Tuning an antibody against a Chloroflexota oxidase family protein

The target is a pyridoxamine 5'-phosphate oxidase family protein from a Chloroflexota bacterium. The site spans several strands, their neighboring loops and a helix, mixing acidic side chains with hydrophobic ones.

Target sequence: MTSPRAGRPHMPGYGIATGQEGILPWEWAQKRLENTRNYFVVSSRPDGRPHVMPVWALWLDGLLWFSTARTSTKARNLLANPQISVAVEHGDEAVILEGTAIVEEDHDVLEPVWAAYKAKYEWDVTGESMFFVTPRLVFAFIESSEQFAATATRWRFL

Starting antibody Fv: VH: QVQLVQSGAEVKKPGSSVKVSCKASGGNTFLLTISWVRQAPGQGLEWMGGIVTISDKANYAQKFQGRVTITADESTSTAYMELSSLRSEDTAVYYCARRKLDTSSLALFYWGRGTLVTVSS VL: DIQMTQSPSTLSASVGDRVTITCRASEGGDSSFAWYQQKPGKAPKLLIYKASTLQSGVPSRFSGSRSGTEFTLTISSLQPDDFATYYCQQKRPGLYTFGGGTKVEIK

Predicted structure:
């Protein structure tokens, strides 16, 4: 996956810096996506009402992978509308990903994902299909009066 | 839309090797998987093999095992297929193909235009 | 390697005819199965994926169906643009397989 383009989030009234100085490196976001234990997945119901649920997930090769029952509300929502938001559980160093989620069913692709999931969570999902999220936008914020406006960063993918 | 751009036609002698490239451009250029499919003149489609980029694991059709090597480099969004010990019956159009990454299907949505490899003395 | 059985290999038909092409495949989910159209000198073009879902831009006269391991491509009223060779395809672990092809010719 090629490196995304870094810039600033659009947040009028927050004093967000307009220059490049203080933009967080993409590696900063990647480490938090890798090292977070719990993530919140946001999907849309058919009537547009949001649905938010915690999941276990993997950041692997620039994609976010998670397992969920195919009959769950989040799975049914994503099968109907693949638009998704994912936030890491930490609000003080927030990373928020927007993109599309689809089910992977190809065992050739899933084998290394199952192994990494088992390594991270000591929980075996071998044989299950999984969702993967292709990012479009990622946002990062540091909860600090000194850093928030200076370091707020948005990464744009293709 | 994603386009798969293949290297140009090649003329080869029996016993030599050929390496064909396939670069994804436009849209989402992440490969994830790439398949190679050939078609000899007047013949059907024949899957040669494919690669999963997460693991760098290639799988090959039994007919080509030992003669074909498939590799990929996600940093350049490019896959390669190398066929060795060429024979006249390897004269064919060689296609690369990829699935769509925003649809839960294993179908090959994107195809290169093909690379003609001619093996003659 | 396991090969799909596609029939017929050649089919002569007239404009307006209903055309049916079949493939026998291995067990597997709908997501692994597809139909392609190919015209001379061109790359294959996806027509149907997930056994029965039409690809964007494919005319509604094309349809796909499944009964067990038997997959069917139907053209409800053949048009001049439909004279081509058709292939079915299945993905299994470590293996894509194609049917032998069906050439649809002008009668």
């Amino acid at each position: 996956m090629t490196s995304p383009r870094a810039g600033r989030p659009h947040m009028p009234g927050y004093g967000i810096a307009t220059g490049q100085e203080g933009i967080l490196p993409w590696e900063w976001a990647q480490k938090r996506l890798e090292n977070t234990r719990n993530y919140f997945v946001v999907s849309s119901r058919p009537d547009g009402r949001p649905h938010v649920m915690p999941v276990w997930a993997l950041w692997l090769d620039g994609l976010l992978w998670f397992s969920t029952a195919r009959t769950s509300t989040k799975a049914r929502n994503l099968l109907a509308n693949p638009q998704i938001s994912v936030a890491v559980e930490h609000g003080d160093e927030a990373v928020i990903l927007e993109g599309t989620a689809i089910v992977e069913e190809d065992h050739d692709v899933l084998e290394p994902v199952w192994a990494a999931y088992k390594a991270k969570y000591e929980w075996d999902v071998t044989g299950e299909s999984m969702f993967f999220v292709t990012p479009r936008l990622v946002f990062a914020f540091i909860e600090s009066s000194e850093q928030f406006a200076a370091t707020a960063t948005r990464w744009r993918f293709l | 839309q994603v386009q798969l751009v293949q290297s140009g036609a090649e003329v080869k002698k029996p016993g030599s090797s050929v390496k064909v490239s396939c670069k994804a451009s436009g849209g989402n250029t992440f490969l994830l998987t790439i398949s190679w499919v050939r078609q000899a003149p007047g013949q059907g489609l024949e899957w040669m093999g494919g690669i999963v980029t997460i693991s760098d694991k290639a799988n090959y059709a039994q007919k080509f095992q030992g003669r074909v090597t498939i590799t990929a480099d996600e940093s350049t969004s490019t896959a390669y297929m190398e066929l060795s010990s060429l024979r006249s019956e390897d004269t064919a159009v060689y296609y690369c193909a990829r699935r769509k990454l925003d649809t839960s299907s294993l179908a090959l949505f994107y195809w290169g235009r093909g690379t003609l490899v001619t093996v003659s003395s | 390697d396991i090969q799909m059985t596609q029939s017929p290999s050649t089919l002569s038909a007239s404009v307006g005819d209903r055309v049916t092409i079949t493939c026998r495949a291995s067990e597997g989910g709908d997501s692994s199965f597809a139909w392609y159209q190919q015209k001379p000198g061109k790359a294959p073009k996806l027509l149907i994926y997930k056994a029965s879902t039409l690809q964007s831009g494919v005319p509604s006269r094309f349809s796909g169906s499944r009964s067990g391991t038997e997959f069917t491509l139907t053209i409800s009223s053949l048009q001049p643009d439909d004279f081509a060779t058709y292939y079915c395809q299945q993905k299994r672990p470590g293996l894509y397989t194609f049917g032998g092809g069906t050439k649809v010719e002008i009668k």

HC and LC mark the antibody's heavy and light chains, and residues with neither label belong to the target. Numbering runs sequentially along each chain. All structures and binding outcomes here are computed, not measured. Each round is compared with the reference, the best design so far.

Round 1: what does HC T33F/I54F/R99H do to the starting design? HC Thr33 grazes the target's Val109, HC Ile54 rests against Trp65 and Pro112, and HC Arg99 forms a salt bridge with Glu104.

Result: a large predicted loss, with no reliable bound structure. Histidine is shorter than arginine and mostly neutral, so it probably gives up the salt bridge, while the phenylalanines may crowd the helix.

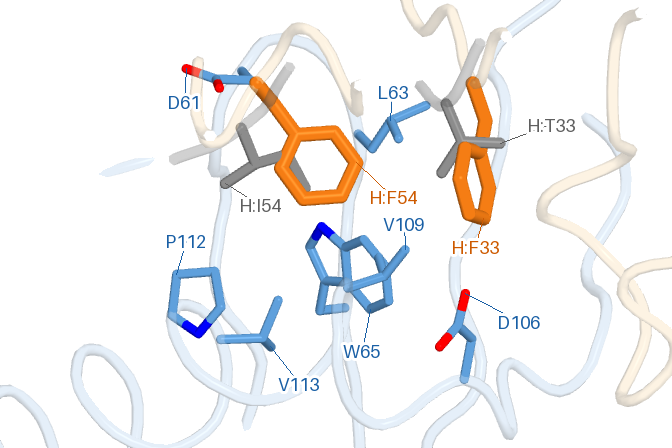
HC I54F/T33F overlaid on the reference near Trp65, Val109 and Pro112, with old side chains gray, new ones orange and target residues blue. In every panel, a dashed line is a polar contact in that particular model; the text goes by what most predictions agree on, which may be fewer bonds.

Round 2: how does HC D102E fare with LC S31H? HC Asp102 brushes Ile102, and LC Ser31 hydrogen-bonds to Glu105.

Result: the pair is predicted to boost binding and becomes the reference. HC Glu102 stays marginal, while LC His31 lies against Glu105 in place of the hydrogen bond. The ring's broader surface may help, but neither swap is tested alone.

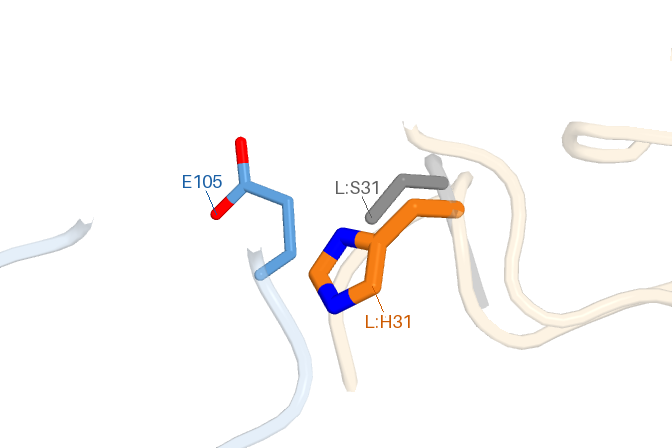
LC S31H beside the target's Glu105.

Round 3: what about HC L106F with LC P93L? HC Leu106 leans on Asp106, and LC Pro93 skims Asp108.

Result: binding is predicted to diminish sharply, and the antibody cannot be placed with confidence. The phenyl ring may fit poorly, or losing proline may loosen the light-chain loop facing Asp108.

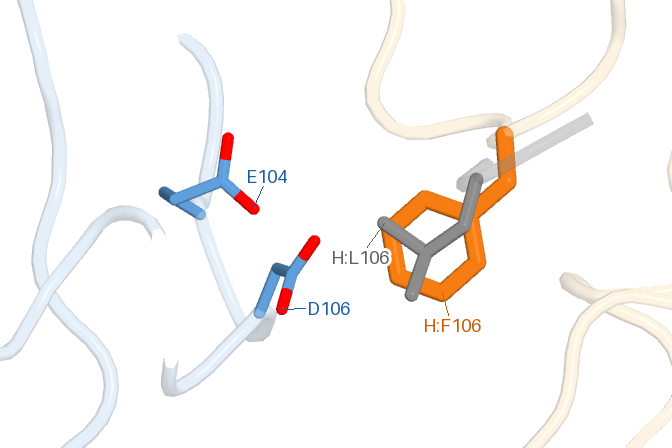
HC L106F near the target's Glu104 and Asp106.

Round 4: what follows from HC F30N/T33I/E102V? HC Phe30 sits against Asp61 and Leu63, while HC Thr33 and HC Glu102 only graze Val109 and Ile102, respectively.

Result: a large predicted loss, leaving no dependable contacts to inspect. One possibility is that a small, polar asparagine cannot cover Leu63 as phenylalanine does.

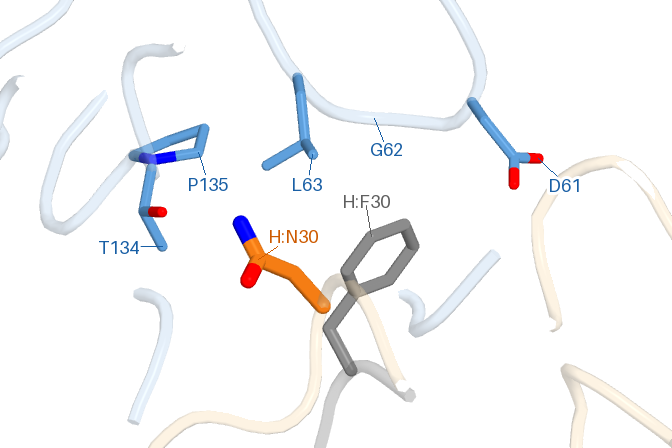
HC F30N overlaid on the reference near Asp61, Gly62 and Leu63.

Round 5: how does the site take HC V52Y/L101D with LC H31R? HC Val52 nestles against Asp108 and Val109, HC Leu101 brushes Ile102 and Phe132, and LC His31 meets Glu105.

Result: the swaps are predicted to diminish binding greatly, and the bound position is uncertain. Tyrosine may be too large for valine's space, and the acidic surface may repel the added aspartate.

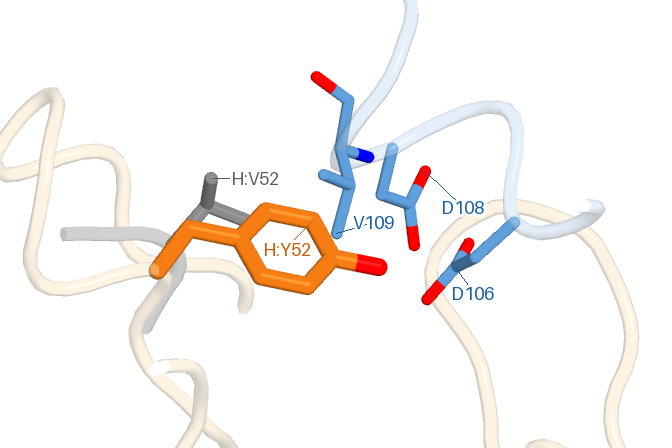
HC V52Y overlaid on the reference near Asp106, Asp108 and Val109.

Round 6: what happens with HC F30G/L32Y/L106S? HC Phe30 contacts Asp61 and Leu63, HC Leu32 covers Val109, and HC Leu106 rests on Asp106.

Result: a large predicted loss. HC Tyr32 reaches Leu63, Trp65 and Val109 and hydrogen-bonds to Glu104, but the new glycine and serine hardly meet the target. Elsewhere, HC Val52 loses Val109, HC Ile54 loses Trp65, and LC His31 loses Glu105. One well-connected residue apparently cannot make up for packing lost across the interface.

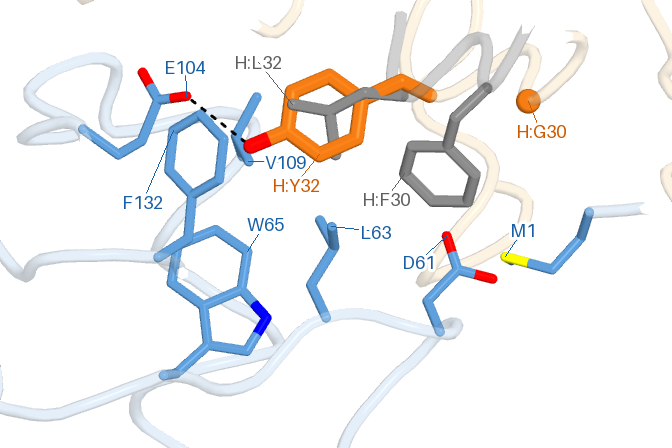
HC L32Y/F30G with the target's Met1, Leu63, Trp65, Glu104 and Val109.

Round 7: where does HC S55R/R99H with LC P93L lead? HC Ser55 sits against Pro112, HC Arg99 pairs with Glu104, and LC Pro93 lightly touches Asp108.

Result: to a steep predicted loss, without a trustworthy complex. HC R99H and LC P93L each appeared in an earlier loss, which casts suspicion on both, though the bulky new arginine could also contribute.

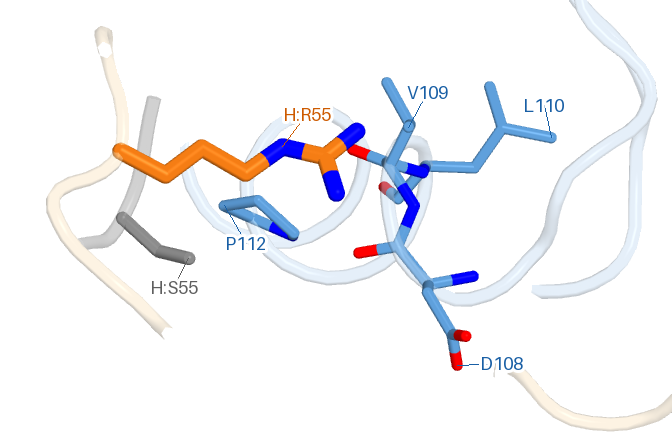
HC S55R overlaid on the reference near Asp108, Val109 and Pro112.

Round 8: what is the effect of HC T29N/L101S? HC Thr29 grazes Thr2, and HC Leu101 skims Ile102 and Phe132.

Result: predicted binding is essentially unchanged, so the round 2 design remains the reference. Both new residues keep the same faint contacts, suggesting that neither original side chain contributes much.

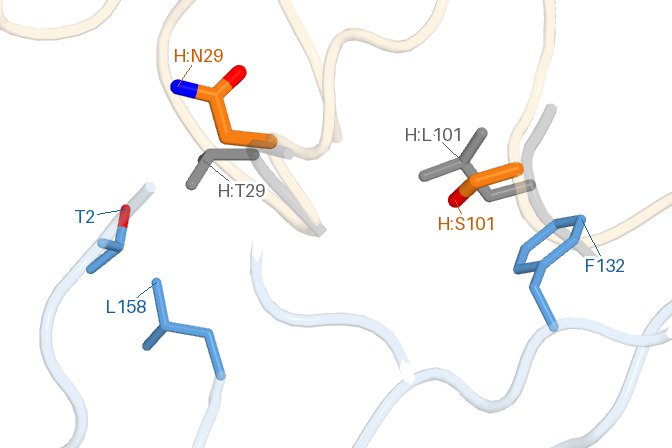
HC L101S/T29N with the target's Thr2, Phe132 and Leu158.

Round 9: how does HC L101F fare with LC P93V/G94Q? HC Leu101 lightly touches Ile102 and Phe132. LC Pro93 brushes Asp108, to which LC Gly94 makes a backbone hydrogen bond.

Result: binding is predicted to diminish greatly, and no convincing arrangement emerges. Proline and glycine often shape tight turns, so replacing both may pull that backbone away from Asp108.

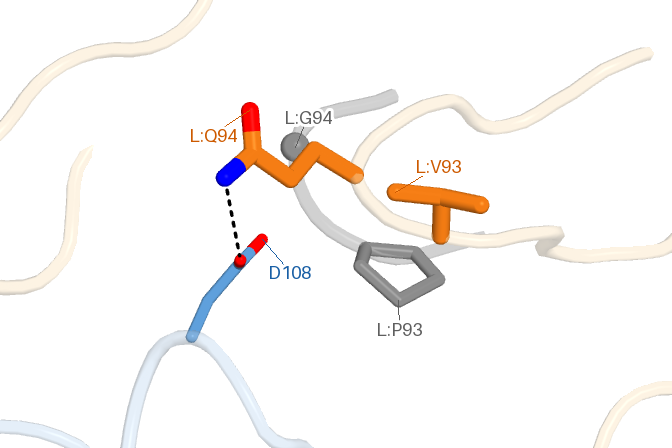
LC G94Q/P93V beside the target's Asp108.

Round 10: and HC L101Y with LC G94H? Again, the leucine skims Ile102 and Phe132, and the glycine's backbone bonds to Asp108.

Result: a large predicted loss. Yet HC Tyr101 settles against Phe132, LC His94 touches and hydrogen-bonds to Asp108, and LC Lys91 adds packing against Asp106. These contacts do not explain the loss, though strain from replacing glycine is one possibility.

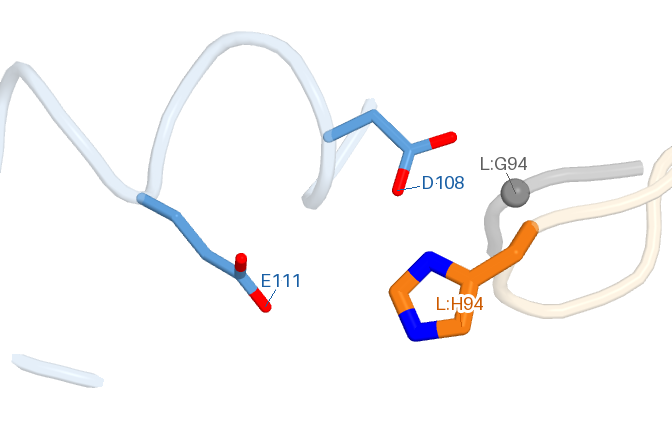
LC G94H near the target's Asp108 and Glu111.

Round 11: what comes of HC F30R/F109Y with LC S32Y? HC Phe30 lies against Asp61 and Leu63, while HC Phe109 and LC Ser32 have no consistent target contact.

Result: a predicted gain, and a new reference. HC Arg30 rests on Met1 and Leu63 and hydrogen-bonds to the backbone of Asp61 and Gly62. Neither tyrosine engages the target steadily. HC Ser104 recovers a hydrogen bond to the Val103 backbone seen in the starting design, and LC His31 loses Glu105. Arginine plausibly suits this loop by combining a greasy stem with a polar tip, although the tyrosines may help indirectly.

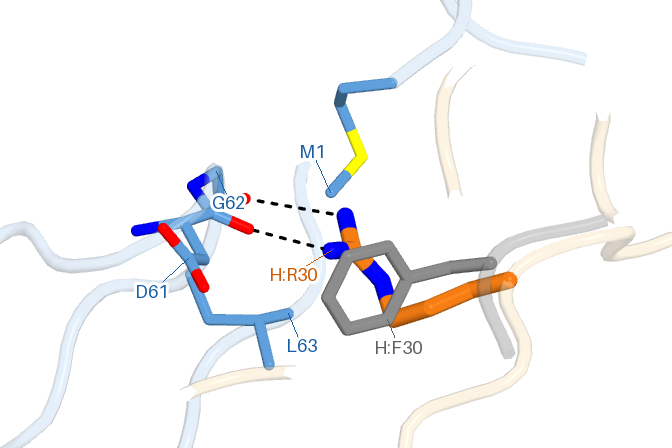
HC F30R among the target's Met1, Asp61, Gly62 and Leu63.

Round 12: what does HC G27F/L106R with LC K91N do? HC Gly27 grazes Leu158, HC Leu106 leans on Asp106, and LC Lys91 forms salt bridges with Asp106 and Asp108.

Result: the set is predicted to diminish binding sharply, with no reliable placement. Neutral asparagine cannot replace lysine's salt bridges, and adding a positive charge nearby does not appear to compensate.

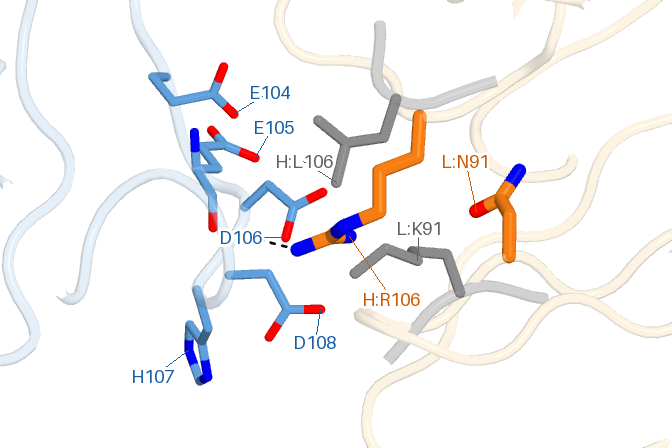
HC L106R and LC K91N near the target's Glu104, Asp106 and Asp108.

Round 13: how about HC I54L/D56G with LC H31N? HC Ile54 now contacts Leu60, Asp61, Trp65 and Pro112, whereas HC Asp56 and LC His31 have no steady target partner.

Result: the swaps are predicted to boost binding and are carried forward. HC Leu54 keeps those contacts except Leu60, and HC Lys57 gains a salt bridge with Glu111. Removing the neighboring aspartate may free that lysine and ease repulsion from the target, but its effect is not isolated.

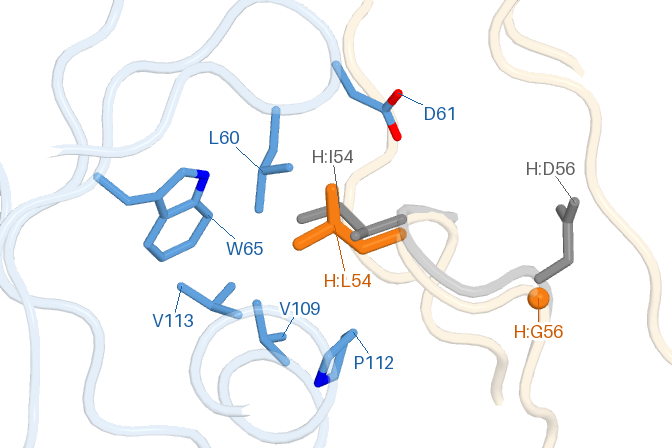
HC I54L/D56G with the target's Leu60, Asp61, Trp65 and Pro112.

Round 14: what happens with HC R99F/L106Y and LC G94W? HC Arg99 pairs with Glu104, HC Leu106 rests on Asp106, and the LC Gly94 backbone bonds to Asp108.

Result: a large predicted loss, with the antibody sitting differently on the target. HC Tyr106 hydrogen-bonds to Asp106 and lies against it, Asp108 and Val109, but the other new rings make only glancing contact. Losing the salt bridge and backbone bond probably outweighs that packing.

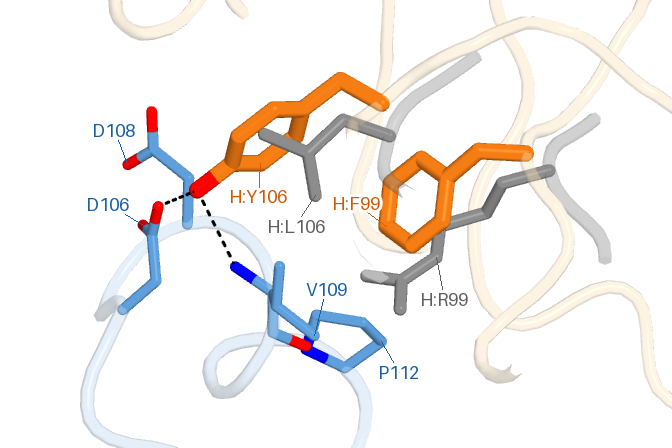
HC R99F/L106Y near Asp106, Asp108, Val109 and Pro112, with the reference overlaid on the variant.

The best design comes from round 13 and shows a large predicted gain over the start. It carries HC F30R/I54L/D56G/D102E/F109Y and LC S31N/S32Y. In its confidently modelled interface, Glu105 also takes a hydrogen bond from LC Tyr32 and a salt bridge from LC Lys50.

Final sequence: VH: QVQLVQSGAEVKKPGSSVKVSCKASGGNTRLLTISWVRQAPGQGLEWMGGIVTLSGKANYAQKFQGRVTITADESTSTAYMELSSLRSEDTAVYYCARRKLETSSLALYYWGRGTLVTVSS VL: DIQMTQSPSTLSASVGDRVTITCRASEGGDNYFAWYQQKPGKAPKLLIYKASTLQSGVPSRFSGSRSGTEFTLTISSLQPDDFATYYCQQKRPGLYTFGGGTKVEIK

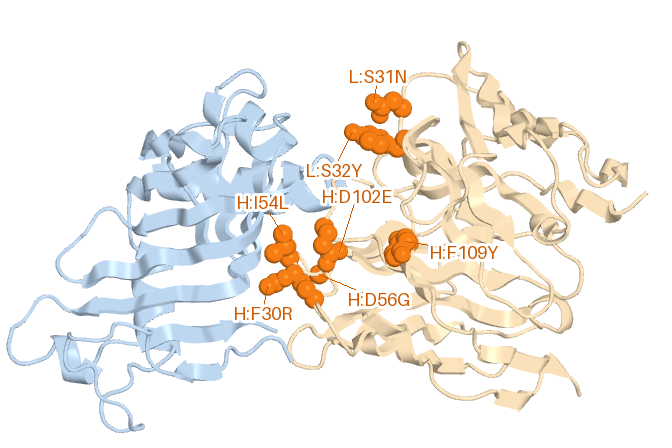
The final complex, with the target pale blue, the antibody pale orange and side chains that differ from the start as orange spheres.

The predictions favor positive charges placed to meet the target's acidic stretch: HC Arg99 at Glu104, LC Lys50 at Glu105, LC Lys91 at Asp106 and Asp108, and HC Lys57 at Glu111. Around Trp65, Val109 and Pro112, they favor the moderately sized hydrophobic side chains of HC Leu32, HC Val52 and HC Leu54, beside a small HC Ser55. HC Leu106 adds packing at Asp106. Hydrogen bonds complete the fit, from HC Arg30 and HC Ser104 to the target's backbone, from LC Tyr32 to Glu105, and from the LC Gly94 backbone to Asp108.

The predictions disfavor removing the charge at HC 99 or LC 91, disturbing the LC Pro93–Gly94 pair, enlarging HC 33 or HC 52, and replacing HC Leu106. Because every round combines swaps, these are patterns across designs rather than verdicts on single residues.